Scientist: The target is a CBS domain-containing protein from Alphaproteobacteria: MPTRRLMPDVIRNQELSCLPPGATVRDAATLMAERRIAAVLVTEGRALKGIVTERDMTTRVVAAGLDPETTPLSSVMTADPDTLEPSATALAALDLMERRHYRHLPVAVDGEVVGMVSIRDLFAVVRTHLEDELRSREAYMFGSGYSAEATLG

The starting design is a 91-residue minibinder: MSPAERRRIKEELKADLVDLLRGGFTELRAIYILFRAELTGLKHEVVLEVGREHPEVLEELPPSDDEIARFKAEFVSFLRRLVEVLERREQ

The predicted pose of the binder on its target:
Amino acid sequence: MPTRRLMPDVIRNQELSCLPPGATVRDAATLMAERRIAAVLVTEGRALKGIVTERDMTTRVVAAGLDPETTPLSSVMTADPDTLEPSATALAALDLMERRHYRHLPVAVDGEVVGMVSIRDLFAVVRTHLEDELRSREAYMFGSGYSAEATLG
Amino acid sequence: MSPAERRRIKEELKADLVDLLRGGFTELRAIYILFRAELTGLKHEVVLEVGREHPEVLEELPPSDDEIARFKAEFVSFLRRLVEVLERREQ
Repeated sequence: MPTRRLMPDVIRNQELSCLPPGATVRDAATLMAERRIAAVLVTEGRALKGIVTERDMTTRVVAAGLDPETTPLSSVMTADPDTLEPSATALAALDLMERRHYRHLPVAVDGEVVGMVSIRDLFAVVRTHLEDELRSREAYMFGSGYSAEATLG
Repeated sequence: MSPAERRRIKEELKADLVDLLRGGFTELRAIYILFRAELTGLKHEVVLEVGREHPEVLEELPPSDDEIARFKAEFVSFLRRLVEVLERREQ
């Protein structure tokens, strides 16, 4: 499971949550609440310009005394964020998240965003892998003999 | 990896897993511990030894509406079942 690719193995058929750089902090907060997500991509078309997280709302907007109704995302976003390619592994995403204290990473090709991976996405991969492993081992122990994917070990 | 280094890493992973399960559970920590255990080839030894040495951390957890608590319960359930399977194979 650590070697699974971000696309299509971790993320597939994802609806991106994107707003233009001129959208307001209020717009981003509304989208986060509506979709129950903690980060929004800032894009012009498909071109990735930045990312804004719930933590940024606290630290860069509320703590800074900025008005969410008039503050554009371009002024509070993390510009030119770290990204991964679709072919990057789940381990590479986890390592970068841990090193940089990110909970979200854009997935991009030549500056164009194609996805966003979160800790929740990695967690879903882990959960599915564990369920599959246990199902295979229980079936093997009871004589069914099938193992669709062997674990390395 | 030398036998001494392998043992050191195994004991570190066991301690990390026990600490995760006793308190401060997060998805990040759970994923990281399992990824490290998988890549070092120590996952089965770690899980089995934690189950034997600290059976209380694998006690079944109640259902919850909280997302993190639900994941923890599922994670614990998986570890319990894996210990059971591994113990049968050692017989």

Where do they meet?

Colleague: All the structures and outcomes here are computed rather than measured. The site is mostly helical, with a nonpolar surface that includes the target's Leu91, Leu94, Ile119, Phe123, Val126 and Leu130, joined by Met1 and Pro2 from a loop. The binder's second helix lies against that surface. Its third and fourth helices reach charged target residues such as Arg120, Arg127, Glu133 and Glu138, and the fourth adds nonpolar contacts too. Each mutant is compared with the working design, initially the starting sequence.

Scientist: Is predicted binding preserved in the L39D mutant?

Colleague: No, it's greatly reduced. The binder's Leu39, on the second helix, rests against the target's Pro2 and Leu91. With aspartate there, no reliable bound arrangement emerges. A short, charged side chain probably pays to shed its water and gets little back from those nonpolar neighbours. Leucine stays.

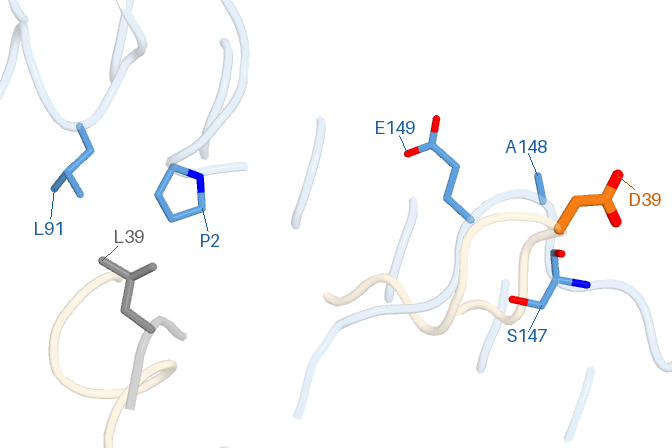
L39D overlaid on the earlier design's pose near target Pro2 and Leu91, with the old side chain gray, the new one orange and target residues blue. Here and below, any dashes link polar atoms that lie close in one sampled model; the text follows the consensus of the predictions, so the two can differ.

Scientist: Would you expect L34I to loosen the binder's hold?

Colleague: No, it's predicted to tighten it. On the second helix, Leu34 touches the target's Leu130, whereas isoleucine meets Val126. Elsewhere, binder Glu27 and Leu28 gain contacts with target Ile119 and Met97, respectively, and binder Glu38 forms a hydrogen bond to target His129. Isoleucine branches closer to the backbone, which may let the helix settle more snugly. L34I enters the working design.

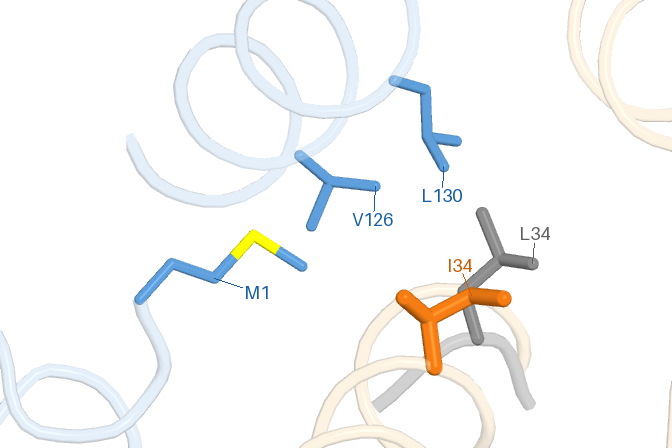
L34I with target Met1, Val126 and Leu130.

Scientist: Is L28F an improvement over that working design?

Colleague: No, it's a large step backward in predicted binding. Leu28, also on the second helix, fits against the target's Met97, Glu98 and Ile119, but the phenylalanine mutant can't be placed on the target with confidence. Both side chains are nonpolar, so the ring's bulk and rigidity are the likely trouble. Leu28 is retained.

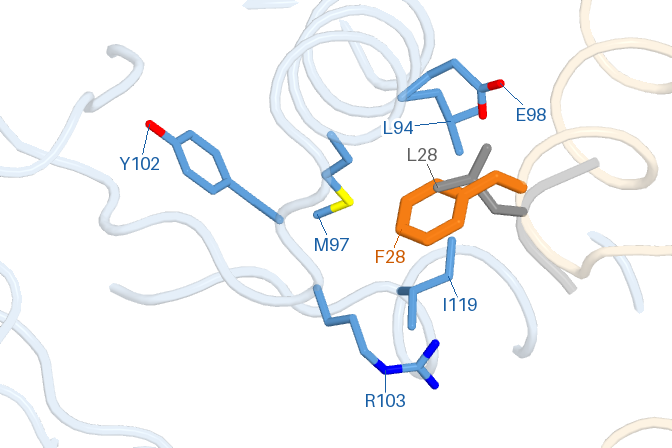
L28F among target residues including Met97, Glu98 and Ile119.

Scientist: What's your verdict on F35Y: a help, a hindrance, or neither?

Colleague: A major hindrance to modelled binding. Phe35 projects from the second helix to the target's Met1, Pro2, Ala90, Leu91, Leu94 and Val126. Tyrosine keeps Ala90, Leu94 and Val126 but loses the others, and target Ile119 now touches binder Ile31 instead of Glu27. The added hydroxyl may be hard to accommodate in such an oily pocket. The substitution is dropped.

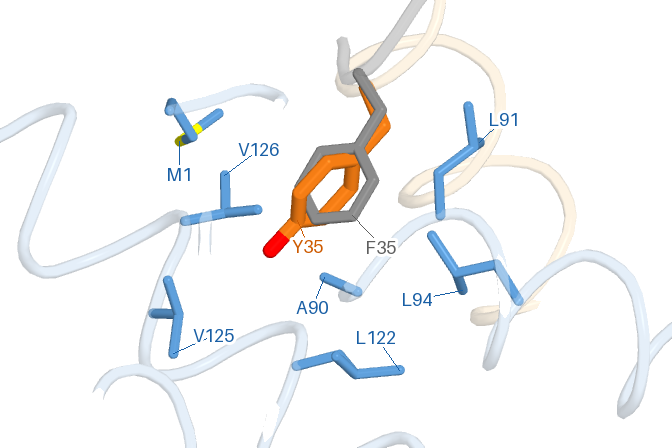
F35Y with target residues including Ala90, Leu91, Leu94 and Val126.

Scientist: Suppose F35V were present. Would this become a poorer binder?

Colleague: Yes, a far poorer one, by prediction. Phenylalanine spans the pocket from the target's Met1 and Pro2 to Leu94 and Val126, while the valine mutant has no dependable pose. Valine is nonpolar but probably too short to bridge that space, and it is less comfortable in a helix. Phe35 stays.

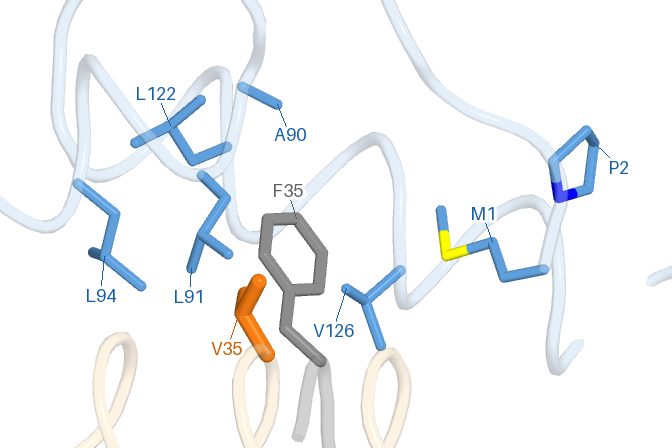
F35V with target residues including Met1, Pro2, Leu94 and Val126.

Scientist: Give a verdict on F71T: tighter, looser, or the same binding?

Colleague: Tighter, as computed. Phe71, on the binder's fourth helix, contacts the target's Phe123, and threonine does too. Binder Glu27 also comes against Phe123, while binder Leu28 loses target Met97. A smaller residue may ease crowding around the target's ring, though the contacts alone don't establish that. F71T is carried forward with L34I.

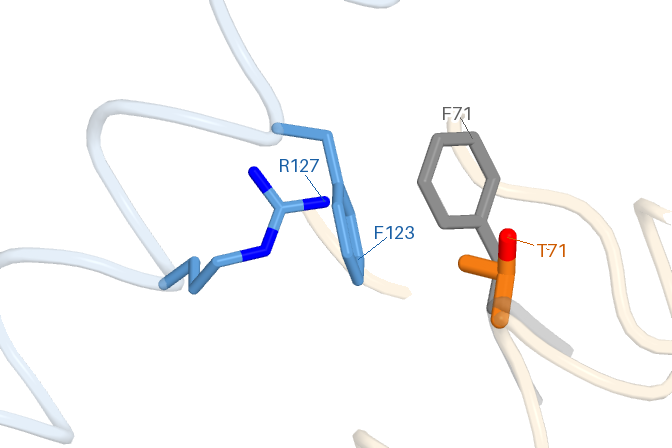
F71T beside target Phe123 and Arg127.

Scientist: Is binding preserved with F35L?

Colleague: No, it's predicted to fall sharply. Where Phe35 nestles among the target's Ala90, Leu91, Leu94 and Val126, leucine leaves the binder's placement uncertain. Leucine is hydrophobic and suits a helix, so those qualities seem insufficient without the ring's reach and flat shape. The working design keeps phenylalanine.

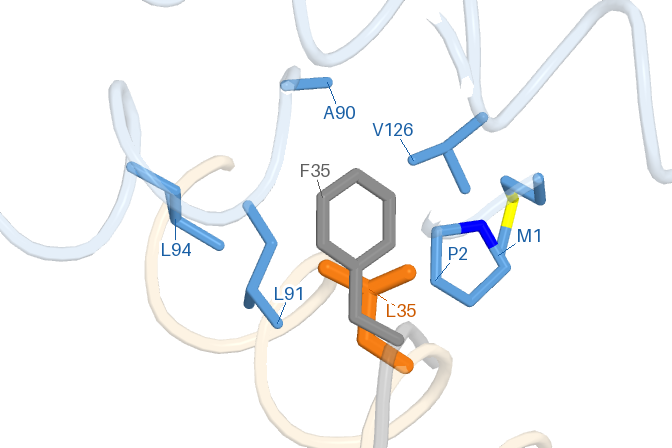
F35L with target Met1, Pro2, Ala90, Leu91, Leu94 and Val126.

Scientist: Would you expect Y32M to loosen the hold?

Colleague: No, the modelled hold tightens. Tyr32, on the second helix, lies against the target's Leu94 and Glu98, and methionine keeps the same partners, so the contacts don't explain the gain. Perhaps its flexible chain adapts better to Leu94 and the nonpolar stem of Glu98. The working design becomes Y32M/L34I/F71T.

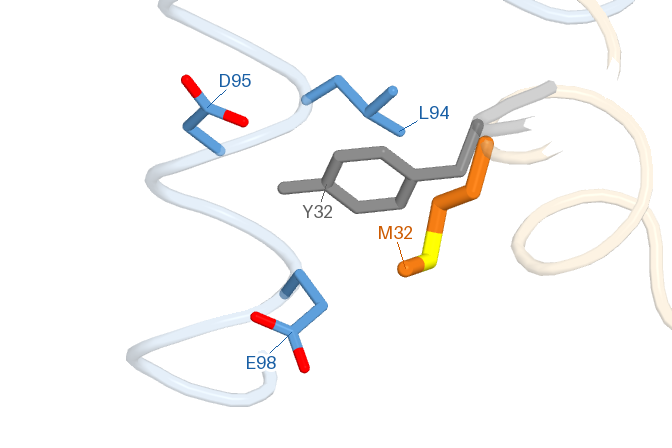
Y32M beside target Leu94, Asp95 and Glu98.

Scientist: Is E84M an improvement on the working design?

Colleague: No, its predicted binding is on par. Glu84 sits on the fourth helix and makes no lasting contact with the target; neither does methionine. An extra nonpolar side chain presumably offers little when it has nothing to rest against. Glu84 remains.

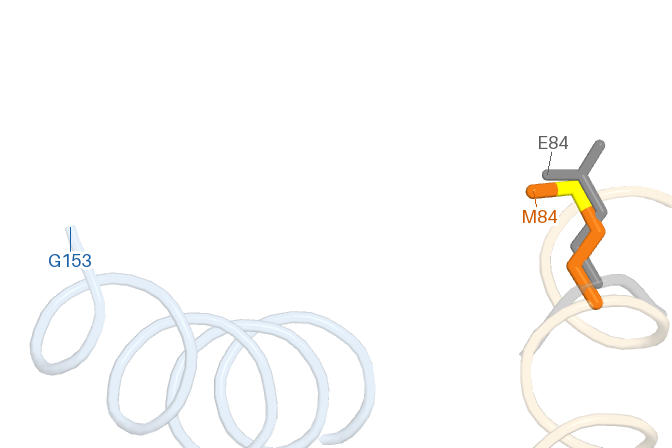
E84M with target Gly153.

Scientist: And F35V in this working design: a help, a hindrance, or neither?

Colleague: A severe hindrance, according to the prediction. Phe35 still reaches from the target's Met1 and Pro2 across to Val126, and valine again gives no trustworthy complex. The substitutions since adopted at binder positions 32 and 71 apparently can't make up for an underfilled pocket. F35V is set aside.

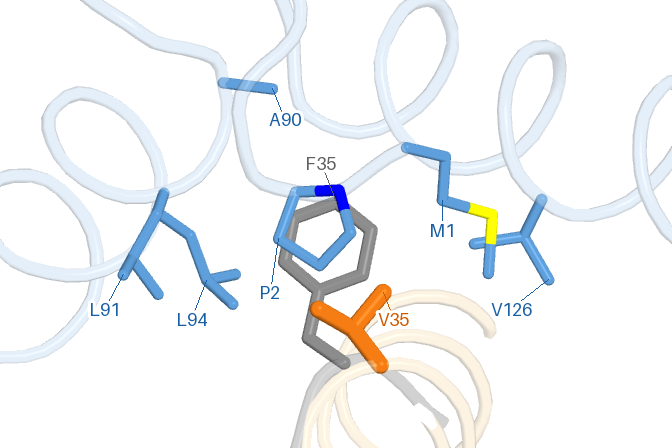
F35V overlaid on the earlier design's pose, with target residues including Met1, Pro2, Leu94 and Val126.

Scientist: Suppose R89V were present. Would the binder be poorer?

Colleague: No, it's expected to be about as good as before. Near the end of the fourth helix, Arg89 only grazes the target's Tyr140, and valine just brushes Met141. Such marginal contact probably explains why a big change in size and charge matters so little. The working design keeps arginine.

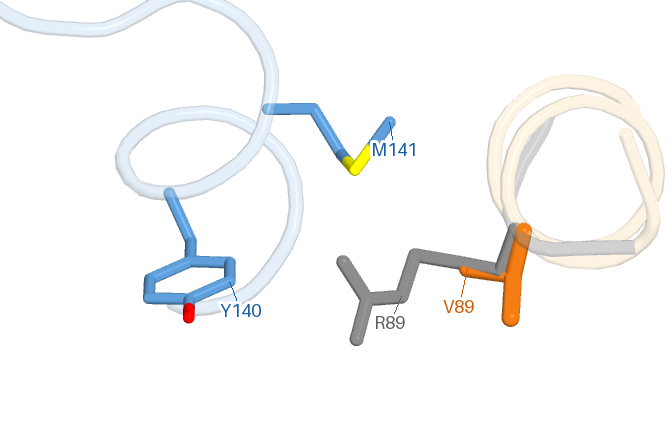
R89V with target Tyr140 and Met141.

Scientist: Your verdict on E27L: tighter, looser, or the same?

Colleague: About the same, as modelled. Glu27, on the second helix, forms a salt bridge with the target's Arg103 and leans on Phe123. Leucine gives up the bridge and contacts Ile119, Arg120 and Phe123. Binder Leu28 also gains target Leu94, while target His129 picks up packing from binder Glu38 and a hydrogen bond from binder Lys43. The new contacts may simply offset the lost charge pair. Glu27 stays.

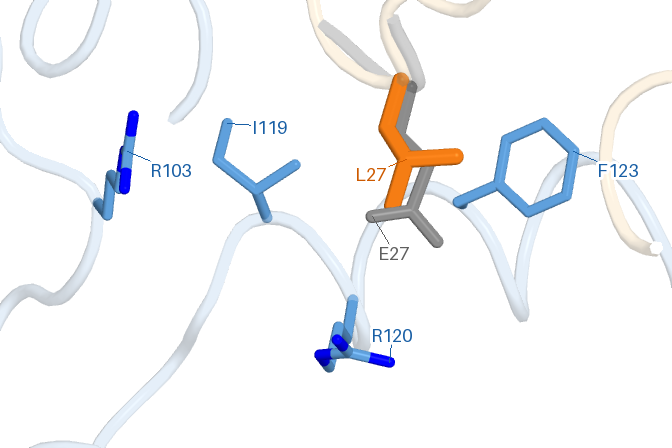
E27L among target Arg103, Ile119, Arg120 and Phe123.

Scientist: With Met32 in the binder, is binding preserved in the F35L mutant?

Colleague: No, computed binding is much reduced. Phe35 has its usual partners, including target Leu91, Leu94 and Val126, and the leucine mutant again lacks a convincing pose. Binder Met32 shares Leu94 with the ring but seemingly can't compensate for its removal. F35L isn't adopted.

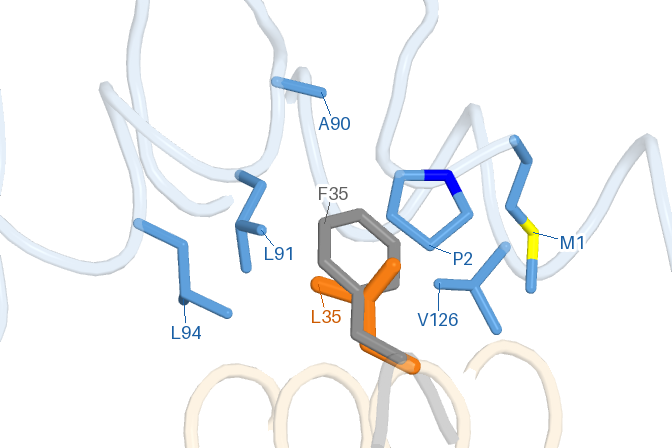
F35L overlaid on the earlier design's pose, with target residues including Leu91, Leu94 and Val126.

Scientist: Would you expect F35Q to loosen the hold?

Colleague: Yes, the predicted hold loosens greatly. Glutamine still touches the target's Met1 and Pro2 but loses Ala90, Leu91, Leu94 and Val126. The losses spread along the helix: binder Glu38 leaves target Met1 and Pro2, and binder Leu39 leaves target Leu91. A polar amide is probably a poor match for the pocket's nonpolar walls. Phe35 is kept.

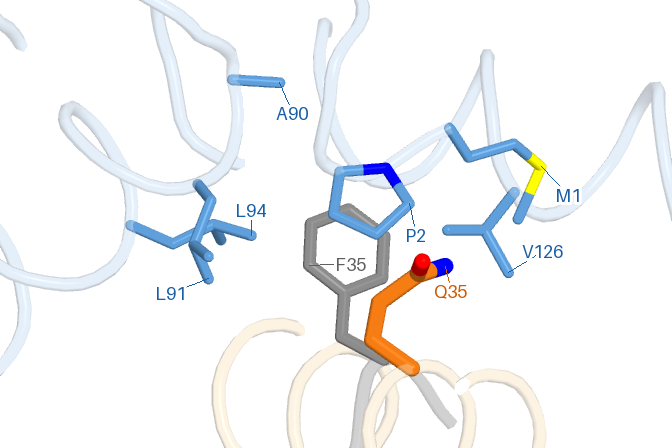
F35Q with target Met1, Pro2, Ala90, Leu91, Leu94 and Val126.

Scientist: Is H44P an improvement over the working design?

Colleague: No, it's about level in modelled binding. His44, on the third helix, hydrogen-bonds to the target's Glu133, while proline merely skims Arg137. Meanwhile, binder Glu38 gains packing against target His129, and binder Lys43 gains a hydrogen bond to it. Those may compensate, or the histidine's bond may contribute little. His44 remains.

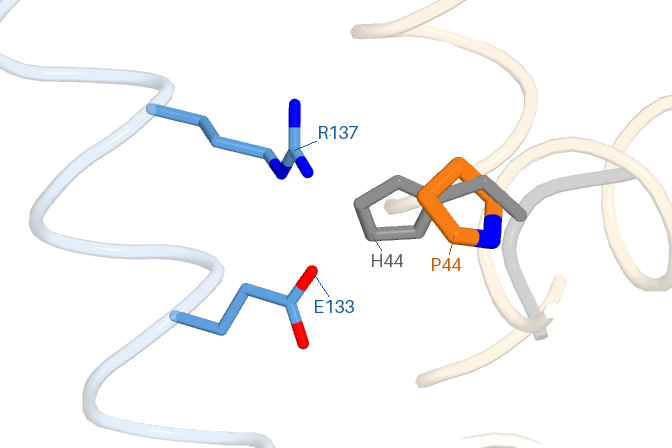
H44P beside target Glu133 and Arg137.

Scientist: Could you give me your verdict on E27I: a help, a hindrance, or neither?

Colleague: Neither, really, in the prediction. Isoleucine loses glutamate's salt bridge to the target's Arg103, keeps Phe123 and adds Ile119. As with leucine, nonpolar contact seems a roughly even trade for the charge pair. The working design is unchanged.

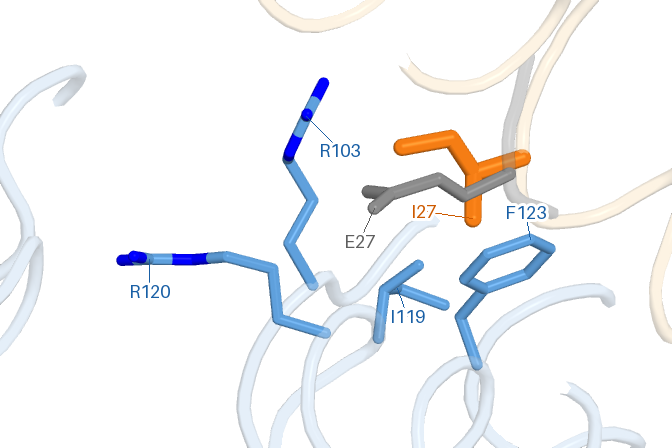
E27I among target Arg103, Ile119, Arg120 and Phe123.

Scientist: Which design comes out best overall?

Colleague: Y32M/L34I/F71T, which ranks far above the start in predicted binding and has a confidently modelled interface. Its sequence is: MSPAERRRIKEELKADLVDLLRGGFTELRAIMIIFRAELTGLKHEVVLEVGREHPEVLEELPPSDDEIARTKAEFVSFLRRLVEVLERREQ

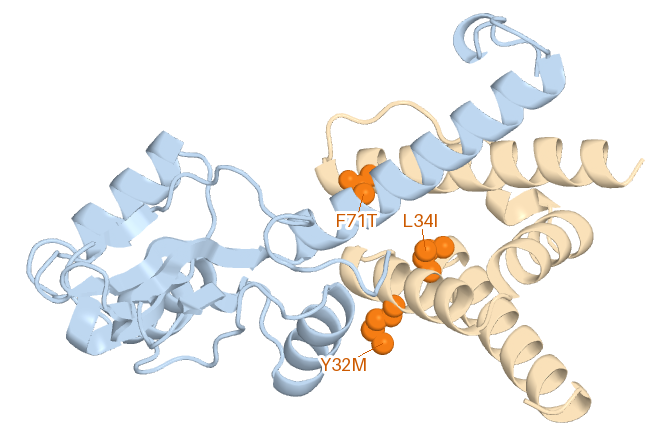
The whole final complex, with the target pale blue, the binder pale orange and the Y32M/L34I/F71T side chains as orange spheres.

Scientist: So what does this target want from a binder?

Colleague: The predictions favor a closely fitted nonpolar face on the second helix. Keep binder Phe35 in the pocket around target Ala90, Leu91, Leu94 and Val126, with binder Leu28 and Leu39 on either side. Isoleucine is preferred to leucine at position 34, and methionine to tyrosine at 32. On the fourth helix, threonine at 71 does better than phenylalanine, so more hydrophobic bulk isn't automatically useful.

The modelled interface also sets binder Ile31 against target Leu94, Leu122, Phe123 and Val126, and binder Phe78 against target Leu130 and Leu134. Salt bridges join binder Lys43, Glu67, Glu74 and Arg81 to target Glu133, Arg120, Arg127 and Glu138, respectively, though no mutant tests these positions. Binder position 27 accepts glutamate, leucine or isoleucine, and the substitutions at 44, 84 and 89 make little difference.

What the predictions disfavor is disturbing that nonpolar face: a bulky ring at 28, a negative charge at 39, or a smaller or more polar side chain at 35, even one as similar as tyrosine.